# Reshaping a nanobody against a Meloidogyne sugar transferase domain

The surface covered by this nanobody was largely hydrophobic, formed by a helix, exposed strand backbone and neighboring loops. It belongs to a nucleotide-diphospho-sugar transferase domain-containing protein from the Meloidogyne incognita group. All structures and effects on binding described here were computed, not measured.

Target: MFRRHCVVVEWMSQHSEFEWILFIDGDMAVVNPNHSLFEYINGERIIFIDRIFNNEIMAGSYLVKNTIYGRNFLNDWANYFYKLPKSFHGTDNGAIHGLFMEKFSSQEHRNKCQHLWEISKNFGDLEIFTVCVRHFIEKQMVNRTFDEGKVRVLPKAAGWVRDGGHTETKFSTKDFMFHGWKAS

Starting nanobody: QVQLVETGGGLVQTGGSLRLSCKASGRTSSISVMGWFRQAPGKERDFVAKIKWKDGTTTYADSVKGRFTISRDNASNMVYLLMNNLKPEDTAVYYCAASVPSPAGRGILGFPMYWGQGTQVTVSS

In silico complex, binder last:
């Protein structure tokens, strides 16, 4: 299983006093503590962000409500480890796209994208799989949401993460979190 | 350390109006966002409206846009929900909610929301 997502589920189970959880990859940090993540929450159970520089749903940070739905979503993602193709699969960054196809698209559409994933040899091929996934799942979206509003994917630059290392943009006091930092 | 008390619920006819009030007390200087959620019988608690405490920016659920208005009075630590053109599907327990700034850090960060006890709104046909 993908360890980082199953660790989040275990943490959520041990900390029922926290209704919402922010997961943050090790190369990101909260840099504006005067900001509330409630600004992004409108009744969802889990919230993702589109990455600025490619077509990926960001695997490195998300908001999750500490409910059965939220924990099940993360468990399904963590267990997607056992469904990875033997190709250049992208680990949990690839798997989140496979999971979205499984949950929010038809088997017919999933089969079309699955082939591209199974023959992937590099990041360029993986991007083709990702674009295929985005093409089909975006037809199922209502106001950037899936599953009757329970799952939201915030559009590029509308989330809490800024990809400063990829954009050469300057850090701003309006940025909630800065991606691309290292703890050294 | 933040207490929220809702008032203003009741019975109202379809097409009618109601104003809910929520008073915040305790460590209110840490509040950054306040809002309203509702829970109909047999359903999960749903978002209704929120307001950023310092600049007044508002956000509404699609189902209430144009009918409901959230507002605040910082001097009295009050937030209000004016509900116009009420429909039977608006029948629910309405909860006031407040949040504080997220903690600094990385990894897994939990943050709480503070809730009131709720006030019943019933819209009759």
């Amino acid at each position: 299983m993908f360890r980082r997502h199953c660790v989040v589920v275990e943490w959520m189970s041990q900390h029922s006093e926290f209704e919402w959880i922010l997961f943050i990859d090790g190369d990101m940090a909260v840099v504006n503590p005067n900001h509330s993540l409630f600004e992004y929450i409108n009744g969802e159970r889990i919230i993702f962000i589109d990455r600025i520089f490619n077509n990926e749903i960001m695997a490195g940070s998300y908001l999750v409500k500490n409910t059965i739905y939220g924990r099940n979503f993360l468990n399904d993602w963590a267990n997607y480890f056992y469904k990875l193709p033997k190709s250049f699969h992208g680990t949990d960054n690839g798997a989140i796209h496979g999971l979205f196809m499984e949950k929010f698209s038809s088997q017919e559409h999933r089969n079309k994208c699955q082939h591209l994933w199974e023959i992937s040899k590099n990041f360029g091929d993986l991007e083709i799989f990702t674009v295929c996934v985005r093409h089909f799942i975006e037809k199922q979206m209502v106001n950037r949401t899936f599953d009757e509003g329970k799952v939201r994917v915030l559009p590029k630059a509308a989330g809490w993460v800024r990809d400063g290392g990829h954009t050469e943009t300057k850090f701003s006091t309006k940025d909630f979190m800065f991606h691309g930092w290292k703890a050294s | 350390q933040v207490q929220l008390v809702e008032t203003g619920g009741g019975l109202v006819q379809t097409g009618g109006s109601l104003r809910l009030s929520c008073k915040a007390s305790g460590r209110t200087s840490s509040i950054s966002v306040m809002g309203w959620f509702r829970q109909a019988p047999g359903k999960e608690r749903d978002f209704v409206a929120k307001i950023k405490w310092k600049d007044g920016t508002t956000t509404y659920a699609d189902s209430v846009k144009g009918r409901f208005t959230i507002s605040r009075d910082n001097a009295s630590n009050m937030v209000y929900l004016l509900m116009n053109n009420l429909k039977p599907e608006d029948t629910a327990v309405y909860y006031c909610a407040a949040s504080v700034p997220s903690p600094a850090g990385r990894g897994i960060l939990g943050f709480p929301m503070y809730w009131g006890q709720g006030t019943q709104v019933t819209v009759s046909s």

Residues are numbered sequentially along each chain, without an antibody numbering scheme. In the starting model, the binder's CDR3 loop paired its backbone with target W20, L22 and I24, while several binder side chains gathered around target F38. Each variant was built on the best design so far, called the current lead.

1. Judged against the starting design, the M113→I variant's predicted hold on the target was firmer. Both residues at this CDR3 position rested against target F38, and binder A97 now touched that ring as K50 left it. A branched, less flexible side chain may have suited this aromatic surface better. The change was carried forward.

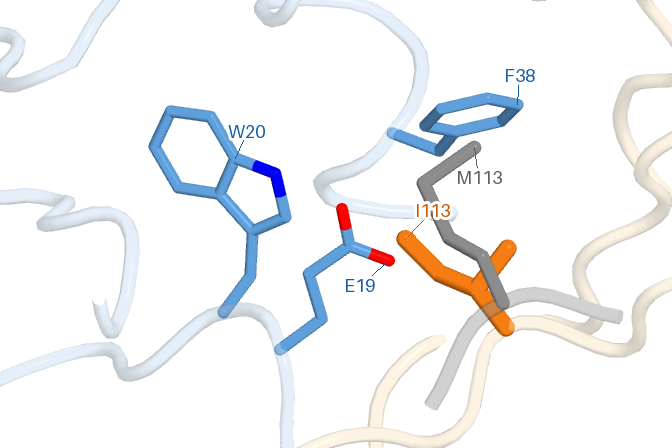
M113→I near target E19, W20 and F38, with the old side chain gray, the new one orange and target residues blue. The close-ups each come from a single predicted structure, whose polar contacts are dashed; the description keeps to bonds found in a majority of the models.

2. Together, L109→I and F111→L raised predicted affinity. Both CDR3 positions kept their backbone hydrogen bonds, to target L22 and W20 respectively. The smaller L111 still met target W20, L37 and L63 but no longer reached I41, and binder S102 lost two hydrogen bonds. These contacts did not explain the gain, and neither change could be credited alone. Both joined the current lead.

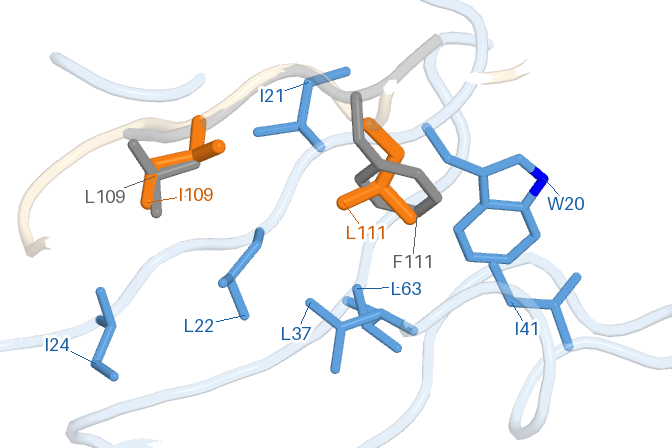
L109→I and F111→L among target W20, L22, L37 and L63.

3. The affinity predicted with I108→N, L111→M and I113→P fell far below that of the current lead. No reliable binding pose emerged. Binder I108 had lain against V7, V8 and W11 of the target helix, a greasy patch ill suited to asparagine. Proline might also have distorted the end of CDR3, but the three effects could not be separated.

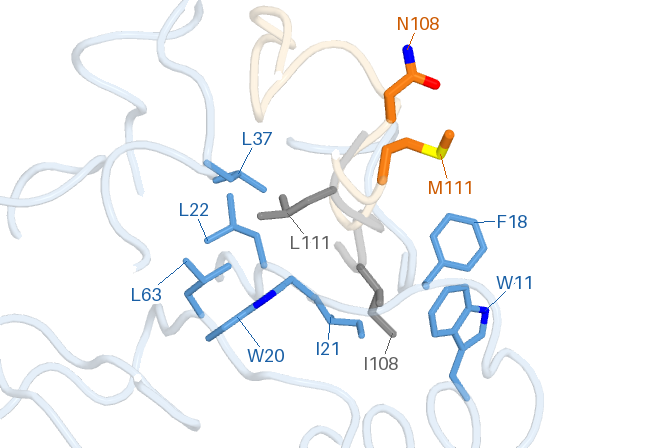
I108→N and L111→M near target W11, W20 and L37.

4. The predicted consequence of S99→L, P103→R and P112→R, all in CDR3, was strengthened binding. The binder shifted on the target. L99 gave up serine's hydrogen bond to target S36 but covered L37 as well as F38. R112 lay against target E17 and F18, where proline had made no steady contact, while position 103 still had no regular partner. Added surface coverage plausibly helped, as might freeing the loop of two prolines. All three changes were kept.

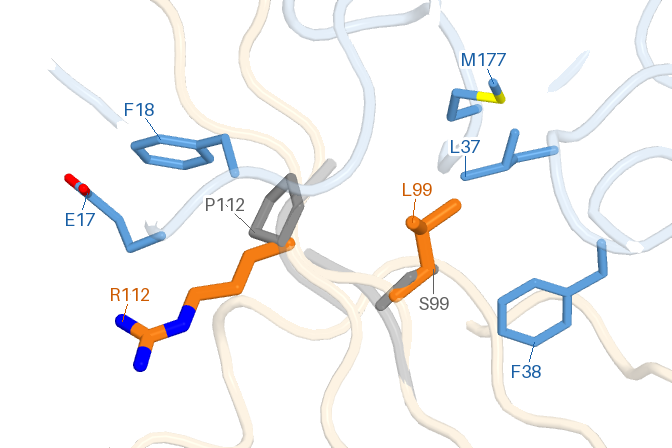
S99→L and P112→R near target E17, F18, L37 and F38, with the old binder laid onto the new pose.

5. With S102→G and L111→G swapped in, the nanobody became a much weaker predicted binder. The pose moved, and position 102 only grazed target F18. G111 retained backbone bonds to target E19 and W20 but lost leucine's side-chain contacts with W20 and L37. Backbone pairing alone was apparently insufficient, though two glycines could also have made the loop too flexible.

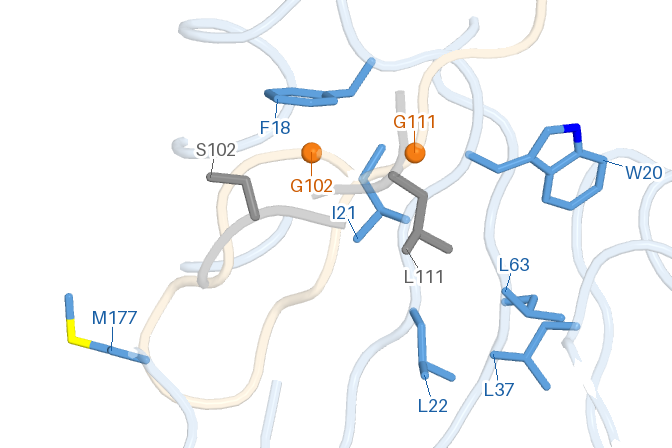
S102→G and L111→G near target F18, W20 and L37.

6. Compared with the current lead, the T57→S variant's modelled grip was about as firm. Neither residue at this CDR2 position touched the target consistently, so removing a methyl group probably mattered little. The change was not kept.

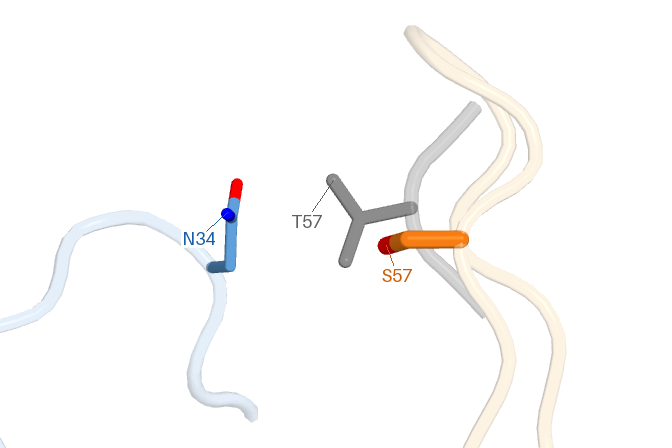
T57→S with target N34.

7. Combining I109→L and R112→Y lowered predicted affinity sharply. L109 kept its contacts with target L22 and added P33, while Y112 met E17 and F18 as arginine had. Leucine had occupied position 109 in the starting design, which cast some suspicion on the tyrosine and the loss of positive charge near acidic E17. However, the pose had since shifted, and neither change was tested alone.

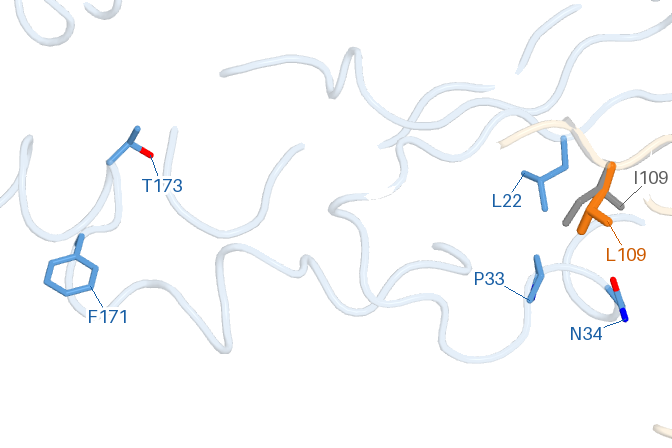
I109→L near target L22 and P33.

8. The computed affinity with I108→Q and I109→L trailed the current lead by a wide margin. As in variant 3, a polar amide replaced the isoleucine facing target V7, V8 and W11, and no dependable pose was found. This suggested a need for a hydrophobic residue at 108, although both variants carried other changes.

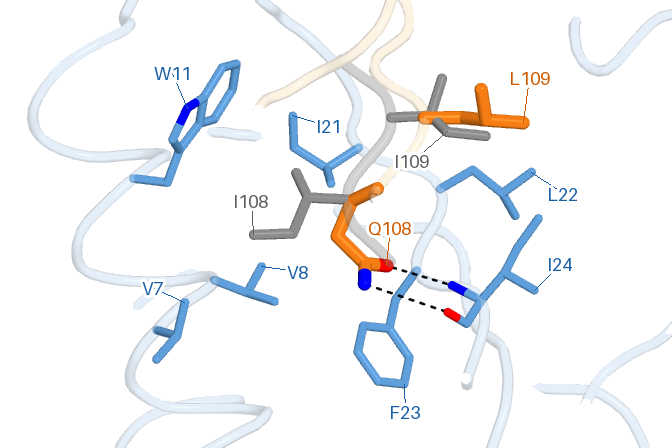
I108→Q and I109→L near target V7, V8, W11 and L22.

9. S102→W left predicted binding essentially preserved. Tryptophan kept serine's contact with target F18 and also reached W11. There was room for a large ring, but touching more surface brought no clear benefit, so S102 stayed.

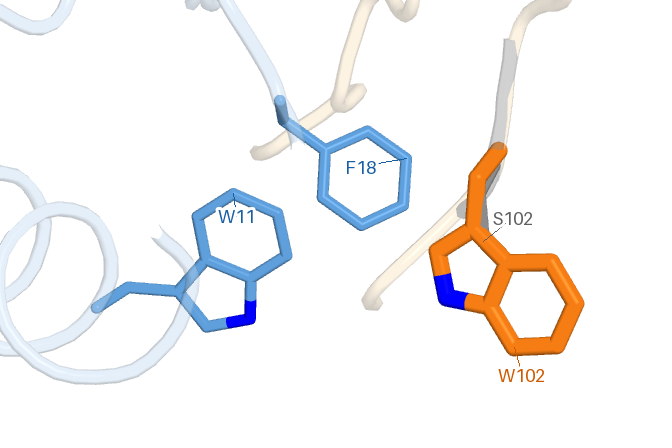
S102→W beside target W11 and F18.

10. With K52→V, the nanobody was expected to bind much like the current lead. This CDR2 lysine had formed a salt bridge with target E39 in the starting design, but by now it only brushed N34 and H35. Valine brushed N34 alone. Little seemed left to lose at this position, and the change was set aside.

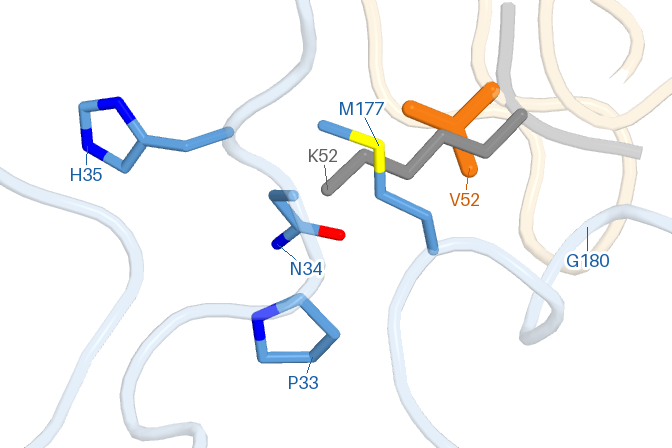
K52→V near target N34 and H35.

11. The R103→S variant's predicted hold was neither clearly firmer nor looser than the current lead's. Arginine had no steady partner, and serine made only glancing contact with target T173 and M177. The arginine side chain was therefore unlikely to explain the gain in variant 4, though it remained in the design.

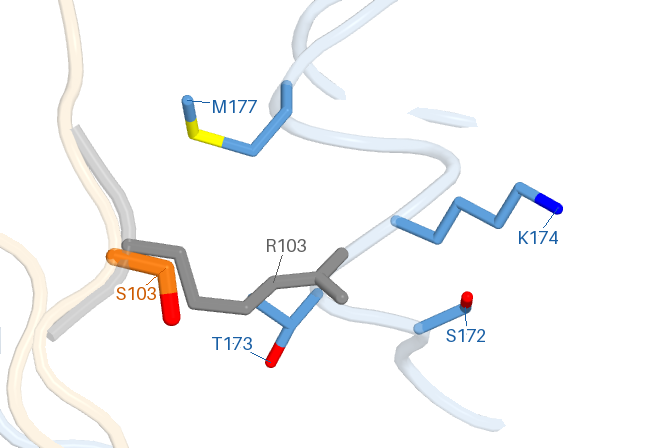
R103→S near target T173 and M177.

12. G110→P greatly reduced predicted affinity. Proline pressed on target W11 and F18, which glycine had only skimmed. However, binder L111 lost its backbone bond to target E19, L99 left target L37, and S102 left F18. Sitting between two residues paired with the target strand, the rigid ring probably forced an unfavorable backbone shape.

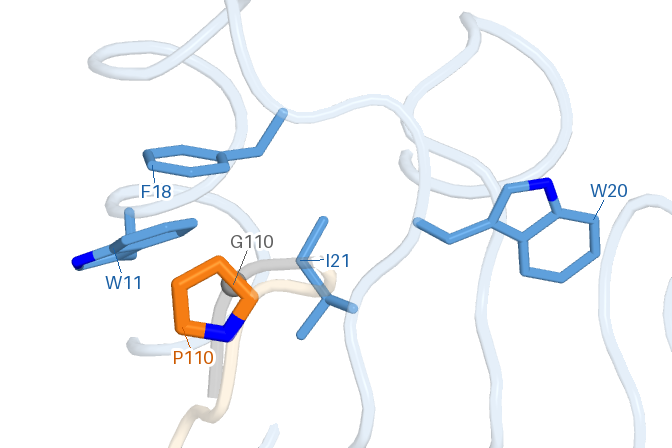
G110→P among target W11, F18 and W20.

13. The affinity modelled for R103→L, G107→F and I109→T fell short of the current lead's. L103 found no steady partner, while F107 spread over target F23 through G26. T109 kept its backbone bond to target L22 but lost the side-chain contact. Placing a polar group beside that leucine may have cost more than the new ring offered.

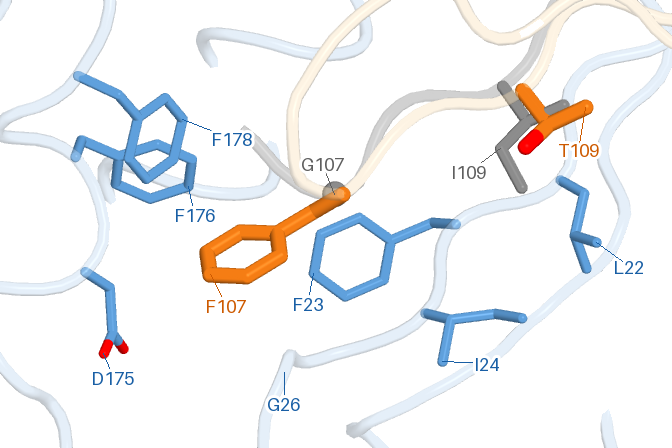
G107→F and I109→T near target L22, F23, I24 and G26.

14. The computed consequence of G107→I and I109→H was greatly weakened binding. Both backbone bonds survived, and I107 touched target F23 and I24. H109, however, met target I24 instead of resting on L22. Again a more polar residue at 109 accompanied a loss, although a bulky hydrophobic residue at 107 was also common to both variants.

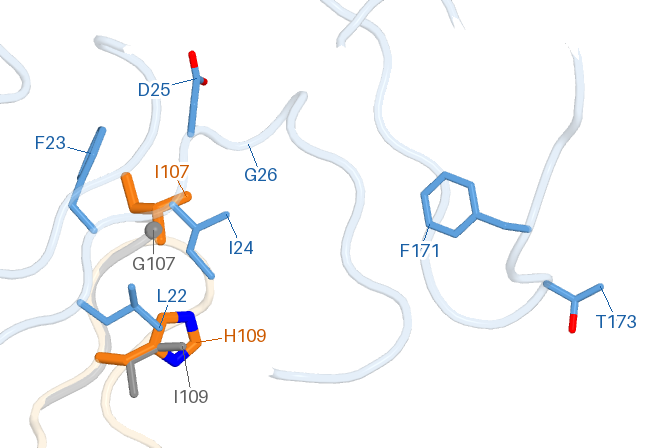
G107→I and I109→H near target L22, F23 and I24.

15. With R103→Q, A104→F and I109→V, predicted binding stayed close to that of the current lead. Q103 grazed target W181, and F104 added F18 to alanine's contact with W11. Valine, similar in size to threonine but nonpolar, kept the side-chain contact with target L22. This fitted a preference for a branched hydrophobic residue at 109. None of the changes was adopted.

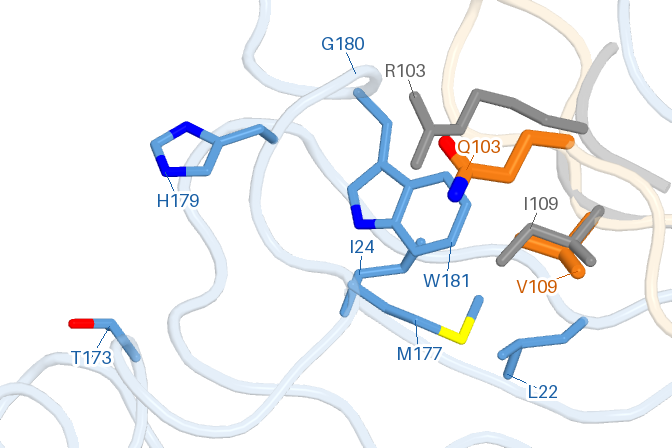
R103→Q and I109→V near target L22 and W181.

16. Against the current lead, the modelled hold of the A104→L and G107→N variant was about the same. L104 touched target W11 and F18, while N107 met F23 and I24 and added a hydrogen bond to the I24 backbone. Position 107 could thus accept a side chain, but the extra contacts gave no clear advantage, and neither change was kept.

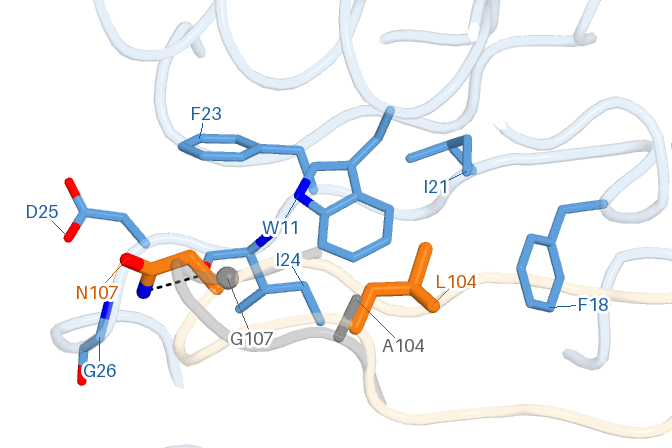
A104→L and G107→N near target W11, F18, F23 and I24.

The best design overall was variant 4, carrying S99→L, P103→R, L109→I, F111→L, P112→R and M113→I. It was predicted to bind far better than the starting nanobody, with a confidently modelled interface.

Final nanobody: QVQLVETGGGLVQTGGSLRLSCKASGRTSSISVMGWFRQAPGKERDFVAKIKWKDGTTTYADSVKGRFTISRDNASNMVYLLMNNLKPEDTAVYYCAALVPSRAGRGIIGLRIYWGQGTQVTVSS

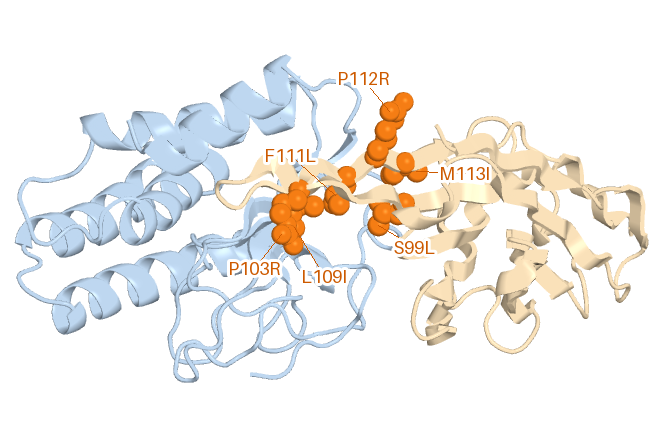
The whole final complex, with the target pale blue, the binder pale orange and the side chains that differ from the start as orange spheres.

For this target, the predictions favored a CDR3 that paired its backbone with the exposed strand through binder positions 107, 109 and 111, supported by nonpolar side chains. These were isoleucine at 108 against target V7, V8 and W11, isoleucine or perhaps valine at 109 against L22, and leucine at 111 against W20 and L37. Binder L99 and I113 joined V33, F37, F47 and A97 around target F38. At the margins, binder R112 lay beside target E17 and F18, and binder K50 formed a salt bridge with target E39.

The predictions argued most directly against proline at 110. Evidence from combined changes also disfavored polar residues at 108 or 109, glycine at 111 and, less certainly, tyrosine at 112 or a bulky hydrophobic residue at 107. Binder positions 52, 57 and 103 tolerated substitution, and added bulk at 102 or 104 brought no clear predicted gain.